User: The target is a VOC family protein from Paenibacillus: MEFHHIGMAVNNIKQYYNNYLMLFGFNEITPIKILESQKVKIAYAINNQGVKIELIEALDETSPAYNVLRRRNGGLYHLGFTTPELLKDIEMLKQIGFRVVSLGEDVAFLLAPTMELYELVED

The starting binder is a nanobody: QVQLQESGGGLVQAGGSLRLSCAASGTTDNIDLMGWYRQAPGKERELVAGIIFGDLTVYADSVKSRFTISRDNAKNTVYLQMNSLKPEDTAVYYCAAHRLFFGGPSYWGQGTQVTVSS

The predicted pose of the binder on its target:
């Protein structure tokens, strides 16, 4: 597994990027994409070392990201990793106390026993 | 501070059903997950079911499809509907509340006994 991104829930992607992340060396941002299945907009803010912050904005009140914003005013949402063997890695993580939150064809969200959300993306 | 009060435990025959309730009181602004753990004698406590950010659900594999967690937002209460109960479900069930990330506080109820007779 390799680290890919830090997921962060924000009220507005462009506002947060322009007001804060640019000041901390995140001089690149990807085009905004809509992920209908998760009911969010996303963009990656990227620094000159290749560190990615996934900025996540809810499409509406039915998005899990909306609840993060409503309940605690946004912030860190998950840690994202890539894996060549998604199902194998899920089974290993379950043996050490991870719980599956959702499972798609090539992506899974898991809850760590320490109460962090992890996203695994099969590459 | 958050106080958690469980109810609904008891004795039931295998194949039966129980519904647990957990009412939260106090300041819940920093609570991201509410749910149930269980601990059988001589076993470690395990997360059985949780509701995350008031919406997303998580289950232990051993209870998936038999147990359903739900929330009443107006009452700050979570429910665990336990169907098709088995003797191995016998344990003390604890309501818990957690903040995700940042090493935030955890709150625990007093526990309620669930006993499933064969």
């Amino acid at each position: 597994m390799e680290f890919h991104h830090i997921g962060m829930a924000v009220n507005n992607i462009k506002q947060y990027y322009n007001n804060y992340l640019m000041l901390f060396g995140f001089n690149e941002i990807t085009p905004i994409k809509i992920l209908e299945s998760q009911k969010v907009k996303i963009a990656y803010a990227i620094n000159n070392q290749g560190v990615k912050i996934e900025l996540i904005e809810a499409l509406d009140e039915t998005s899990p990201a909306y609840n993060v914003l409503r309940r605690r005013n946004g912030g860190l949402y998950h840690l994202g990793f890539t894996t060549p063997e998604l199902l194998k890695d899920i089974e290993m993580l379950k043996q050490i106390g991870f719980r599956v939150v959702s499972l798609g064809e090539d992506v899974a969200f898991l809850l760590a026993p320490t109460m962090e959300l992890y996203e695994l993306v099969e590459d | 501070q958050v106080q958690l009060q469980e109810s609904g435990g008891g004795l039931v025959q295998a194949g039966g059903s129980l519904r647990l309730s957990c009412a939260a009181s106090g300041t819940t602004d920093n609570i991201d997950l509410m749910g149930w753990y269980r601990q059988a004698p001589g076993k470690e406590r395990e997360l059985v079911a949780g509701i995350i950010f008031g919406d997303l659900t998580v289950y232990a594999d051993s209870v998936k499809s038999r147990f359903t967690i739900s929330r009443d937002n107006a009452k700050n209460t979570v429910y665990l509907q336990m169907n098709s109960l088995k003797p191995e479900d016998t344990a003390v069930y604890y309501c818990a509340a957690h903040r995700l990330f940042f090493g935030g506080p955890s709150y625990w109820g007093q526990g309620t006994q669930v006993t499933v007779s064969s």

Numbering sequentially along each chain, how does it sit?

Model: Binder F101 in CDR3 lies against target Y77, H78, E116 and L117, its backbone hydrogen-bonded to that of M115. Binder F53 in CDR2 meets target V68, Y77 and L117. Binder D32, E46 and D61 form salt bridges with target R72, R99 and K94, respectively. All structures and binding effects here are computed and would need confirming by experiment.

User: Call the best design so far the parent. What would you expect from the binder edits I52->Y, T57->W, L100->A and F102->W?

Model: Expect much weaker binding, so the parent stays. Alanine shortens a leucine that touches target L111, M115 and L117, while three other side chains grow. No reliable pose emerges, and no single edit can be blamed.

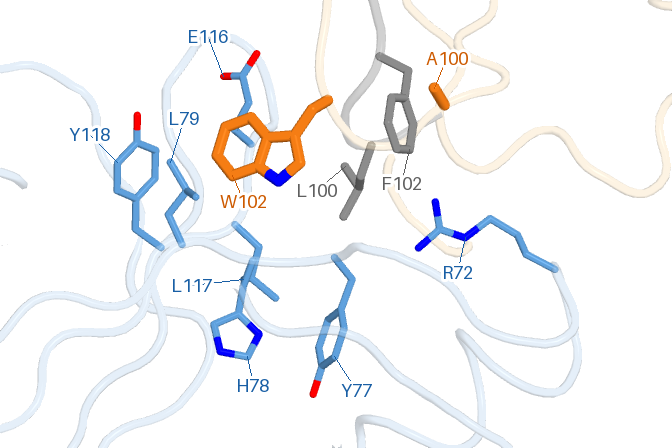
F102->W and L100->A near target R72, Y77 and L117, with old side chains gray, new ones orange and target residues blue. These views use one predicted model apiece and draw its polar contacts as dashes; some don't hold up in repeat predictions, and the text doesn't count them.

User: Is F101->L predicted to strengthen or weaken binding?

Model: It is predicted to weaken it, and is dropped. The new pose is uncertain, but leucine probably cannot match the flat ring's coverage of target Y77, H78, E116 and L117.

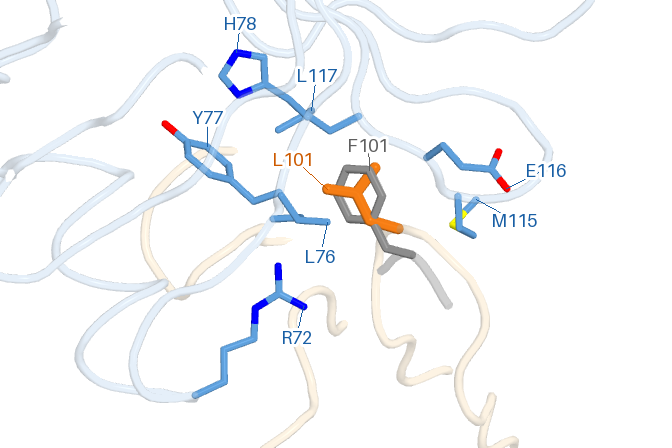
F101->L beside target Y77, H78, E116 and L117.

User: Does binding get worse or better with D32->G, F53->L and L100->I?

Model: Far worse, the prediction says, so none is kept. Glycine removes the charge paired with target R72, and leucine replaces the ring against target V68 and Y77. Either could matter, but the variant has no dependable pose.

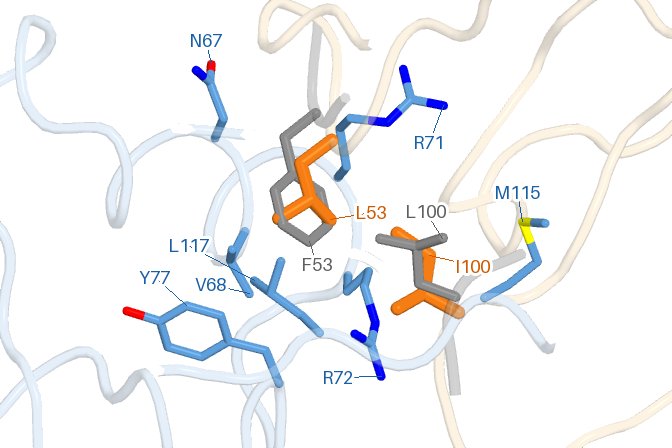
F53->L and L100->I near target V68, R72, Y77 and M115.

User: Comment on whether N30->P, L33->F and D55->V favour or disfavour binding.

Model: They favour predicted binding, and this becomes the parent. Three marginal binder positions now make contact: P30 with target R72, F33 with L111 and M115, and V55 with P64. The added nonpolar packing seems to outweigh losses that include the framework's salt bridge and hydrogen bond to target R99, though the credit is shared.

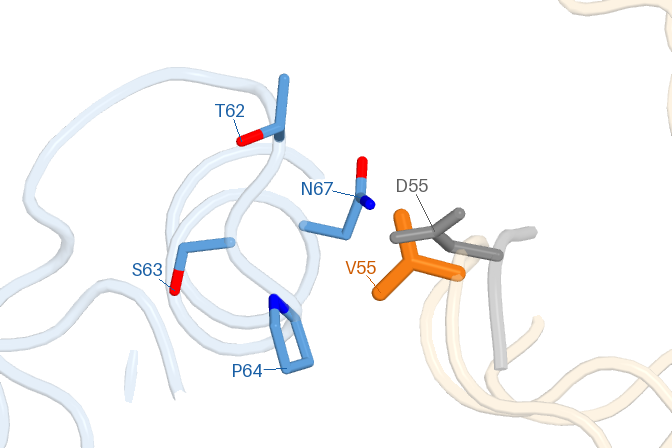
D55->V beside target T62, S63, P64 and N67.

User: Would swapping the parent for a variant with D32->Y, F53->D, V58->M and F102->Y improve it?

Model: No, that is a large predicted setback, with no trustworthy pose. Tyrosine cannot keep the salt bridge to target R72, and aspartate brings charge to where a ring meets target P64, V68 and Y77. Both are plausible costs.

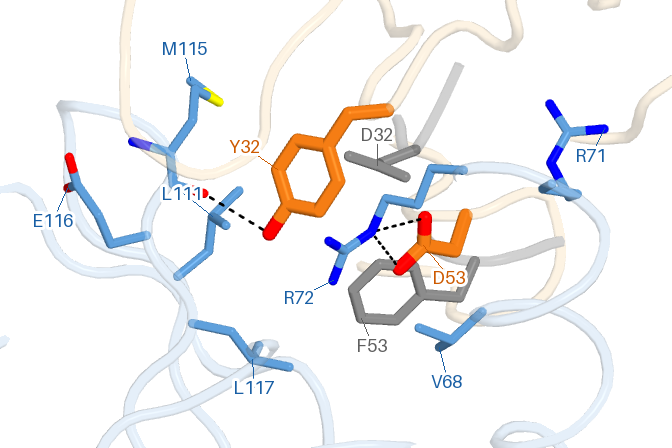
F53->D and D32->Y near target V68, R71, R72 and L117.

User: What would you expect from I52->V, V58->Y and L100->Y?

Model: Expect weaker binding, leaving the parent in place. Binder V52 still reaches target L111, but Y58 loses target V101, and Y100 leaves target M115 and only grazes R72. The salt bridge to target K94 also goes. The tyrosines may be too bulky here.

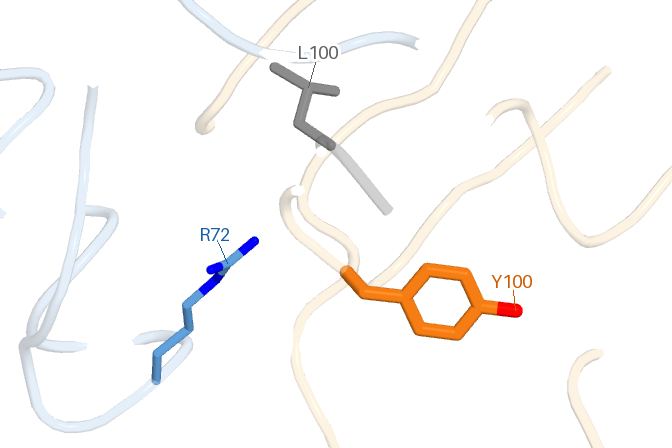
L100->Y near target R72, with the old binder laid onto the new pose.

User: Does F53->Y strengthen or weaken binding?

Model: It is predicted to strengthen it, and Y53 joins the parent. The ring keeps target P64, V68 and Y77, adds L117, and gains a hydrogen bond to the backbone of Y77. The hydroxyl probably helps by finding a polar partner at no cost in packing.

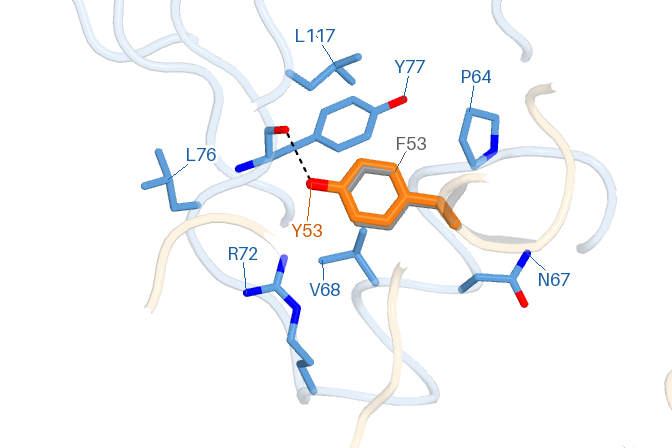
F53->Y among target P64, V68, Y77 and L117.

User: Is binding worse or better with D29->H, I31->Y and T57->L?

Model: Most likely neither, as modelled, so the parent stands. Binder H29 only brushes target R71, position 31 loses its backbone hydrogen bond to that arginine, and position 57 remains peripheral.

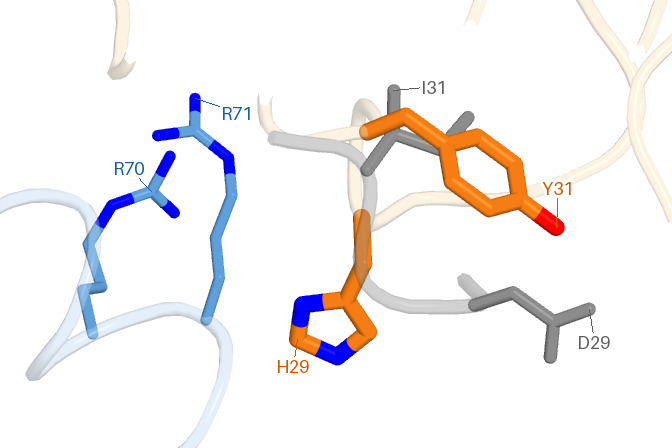
I31->Y and D29->H near target R70 and R71.

User: Do Y53->F, G54->A, L56->V and L100->R favour or disfavour binding?

Model: They strongly disfavour predicted binding and are discarded. The pose is unresolved, but this step removes the hydroxyl bonded to target Y77, shortens a side chain spanning target P64 and V101, and puts a charge where leucine meets target M115.

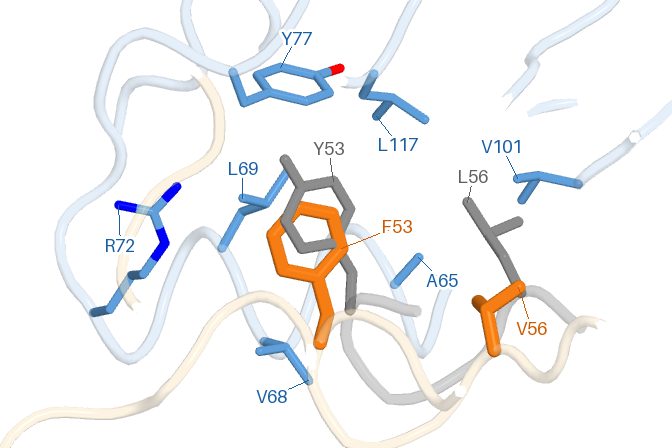
Y53->F and L56->V near target V68, Y77 and V101.

User: Would F33->W, I52->V, Y59->L and F101->G improve on the parent?

Model: No, a major setback is predicted, without a settled pose. Glycine deletes a ring that touches target L76 through L79, E116 and L117. That is a likely cause, since leucine there already hurts, but the other edits may contribute.

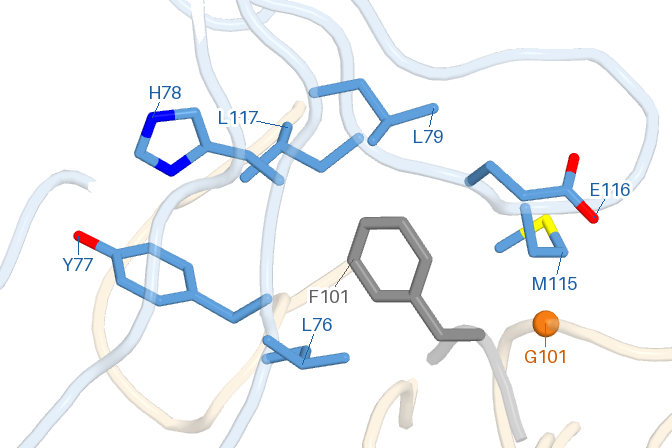
F101->G beside target L76, Y77, H78, L79 and L117.

User: What would you expect from T57->L alone?

Model: Expect roughly unchanged binding, so the parent keeps T57. Both side chains only skim target V101, which suggests that extra hydrophobic surface has little to rest against here.

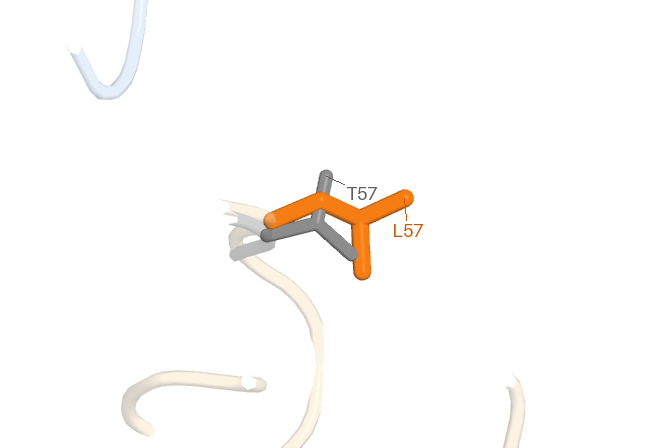
T57->L, with no target residue close enough to be drawn.

User: Do P30->E, D32->F, Y53->F and F101->Y strengthen or weaken binding?

Model: They are predicted to weaken it greatly, and none carries forward. The step replaces two residues that hold target R72, removes the hydroxyl bonded to target Y77 and alters the central CDR3 ring. Without a credible pose, the new contacts are unknown.

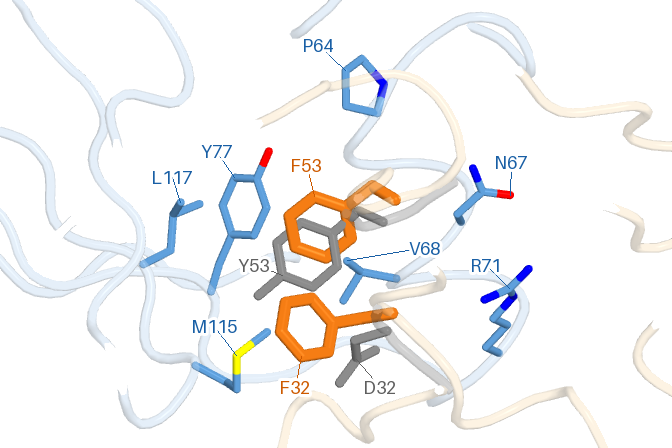
Y53->F and D32->F near target P64, V68, R71 and Y77.

User: Does binding get worse or better with the reversions P30->N, F33->L and Y53->F?

Model: Worse, by prediction, so the parent holds. Binder N30 hardly reaches target R72, L33 slips from target L111 and M115, and F53 loses target L117 and the hydrogen bond to Y77. This mirrors the earlier gains.

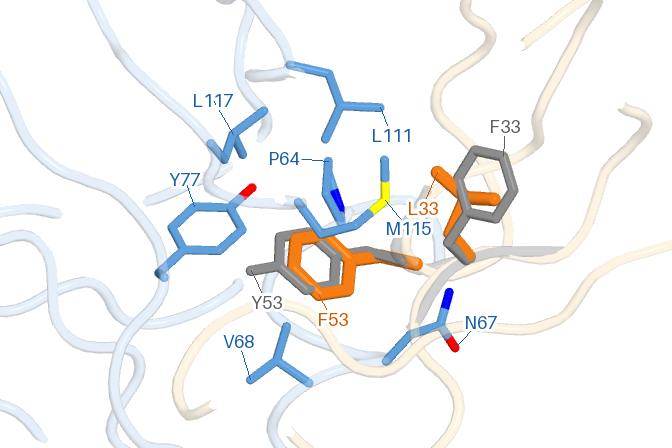
Y53->F and F33->L near target Y77, L111, M115 and L117.

User: Comment on whether Y53->N, Y59->F, R99->Q and F101->Y favour binding.

Model: They heavily disfavour computed binding and are set aside. No clear pose is available. Asparagine is probably too small and polar to cover target P64, V68, Y77 and L117, although this step does not isolate it.

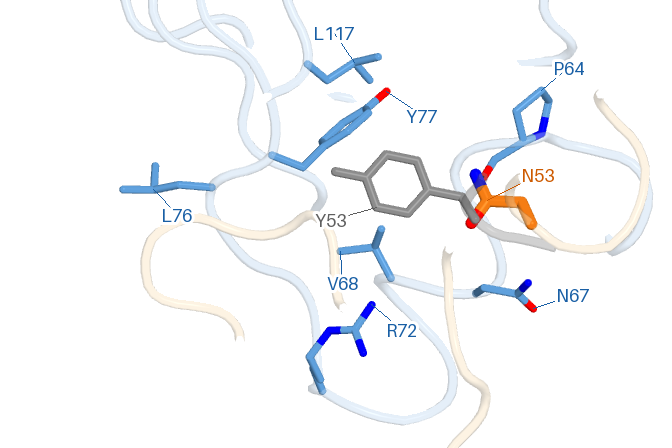
Y53->N among target P64, V68, Y77 and L117.

User: Would swapping in F33->L, I52->V, Y53->F and H98->G be an improvement?

Model: No, it is a severe predicted setback. Binder L33 and V52 largely let go of target L111, G98 scarcely meets target M115, and F53 shifts from target Y77 toward R71. Binder D61 also ends up near the like-charged target E91. Trimming several side chains at once seems to unseat the binder.

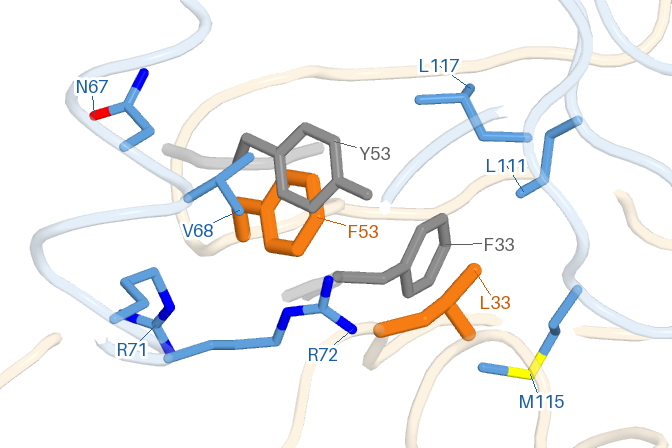
Y53->F and F33->L near target V68, R71, L111 and M115.

User: What would you expect from D29->H, I31->Y, R99->P and F102->E?

Model: Expect stronger binding, and all four enter the parent. Binder H29 now rests on target R70 and R71. Target R71 also gains packing from Y31, a salt bridge from D32 and a backbone hydrogen bond from G103. Binder P99 makes little contact, and E102 gives up the packing on target R72 and L76.

H29 and Y31 bring no gain alongside T57->L, so the CDR3 edits appear to matter, perhaps by reshaping the loop and making it less positive beside the target's arginines.

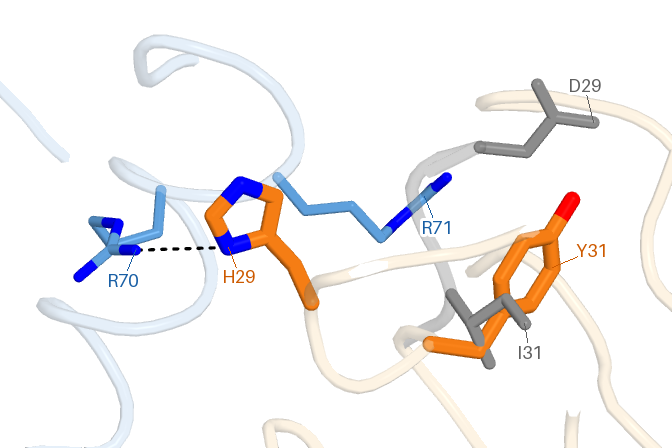
D29->H and I31->Y beside target R70 and R71, with the old binder laid onto the new pose.

User: Do D32->W, L56->T, V58->W and F101->R strengthen or weaken binding?

Model: They are predicted to weaken it sharply, so the parent remains. The pose is uncertain, but tryptophan cannot form the salt bridges to target R71 and R72, and charged arginine probably suits the largely nonpolar site of binder F101 poorly.

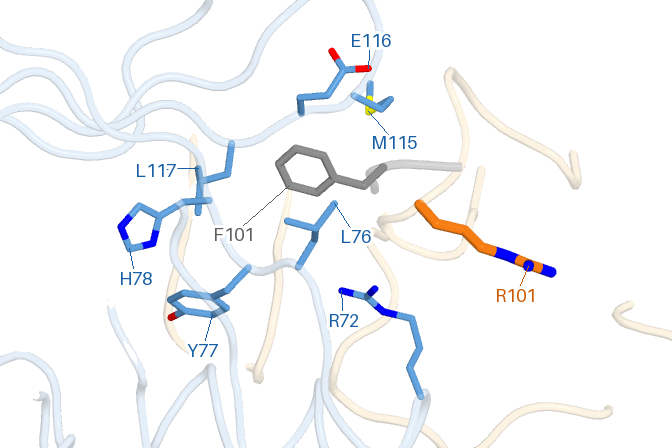
F101->R near target L76, Y77, H78 and E116, with the variant laid onto the parent's pose.

User: Is binding worse or better with F101->Y alone?

Model: Far worse, as predicted, so F101 stays. Tyrosine keeps the packing and adds hydrogen bonds to the backbones of target L79 and L117, while binder E102 gains a salt bridge to target R72. However, the backbone bond to target M115 disappears, as does the packing of H29 and Y31 on the target's arginines. The hydroxyl may displace the binder, but the contacts do not fully explain so large a drop.

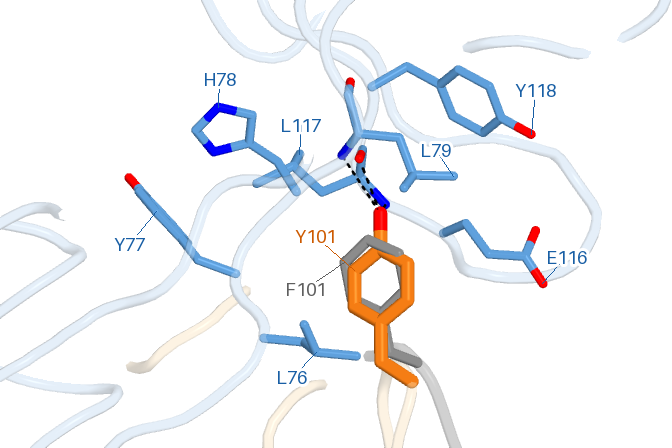
F101->Y among target Y77, H78, L79 and L117.

User: Which design comes out best?

Model: It carries D29->H, N30->P, I31->Y, L33->F, F53->Y, D55->V, R99->P and F102->E, and is predicted to bind far better than the start, with a confidently modelled interface. Its sequence is: QVQLQESGGGLVQAGGSLRLSCAASGTTHPYDFMGWYRQAPGKERELVAGIIYGVLTVYADSVKSRFTISRDNAKNTVYLQMNSLKPEDTAVYYCAAHPLFEGGPSYWGQGTQVTVSS

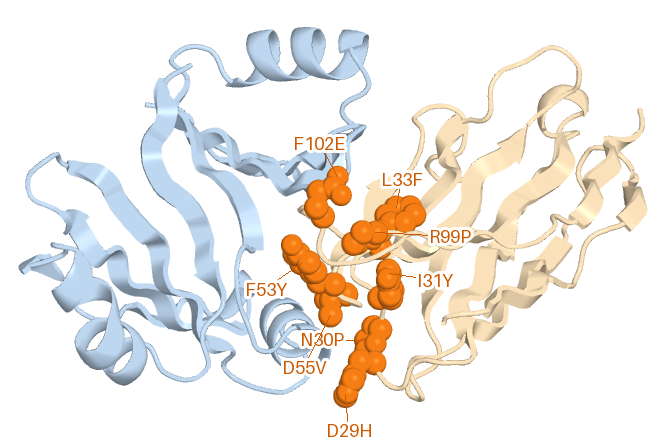
The whole final complex, with the target pale blue, the binder pale orange and side chains that differ from the start as orange spheres.

User: What does this target want from a binder?

Model: The predictions favour two aromatic anchors. Binder position 101 wants phenylalanine against target L76 through L79, with its backbone bonded to M115. Position 53 wants tyrosine, whose hydroxyl reaches the backbone of target Y77. The same added hydroxyl thus helps at one anchor and hurts at the other.

Around them, the predictions favour nonpolar cover of target P64, V101, L111 and M115, supplied by binder F33, I52, V55, L56, V58 and L100. Target R70 to R72 are met by binder H29, Y31 and the acidic D32, alongside a less positive CDR3. These preferences come from grouped edits and are less certain.

The predictions argue against shrinking or charging either anchor, removing the charge at position 32, or resizing several packing residues at once. Extra hydrogen bonds are no guarantee of a gain when other contacts are lost.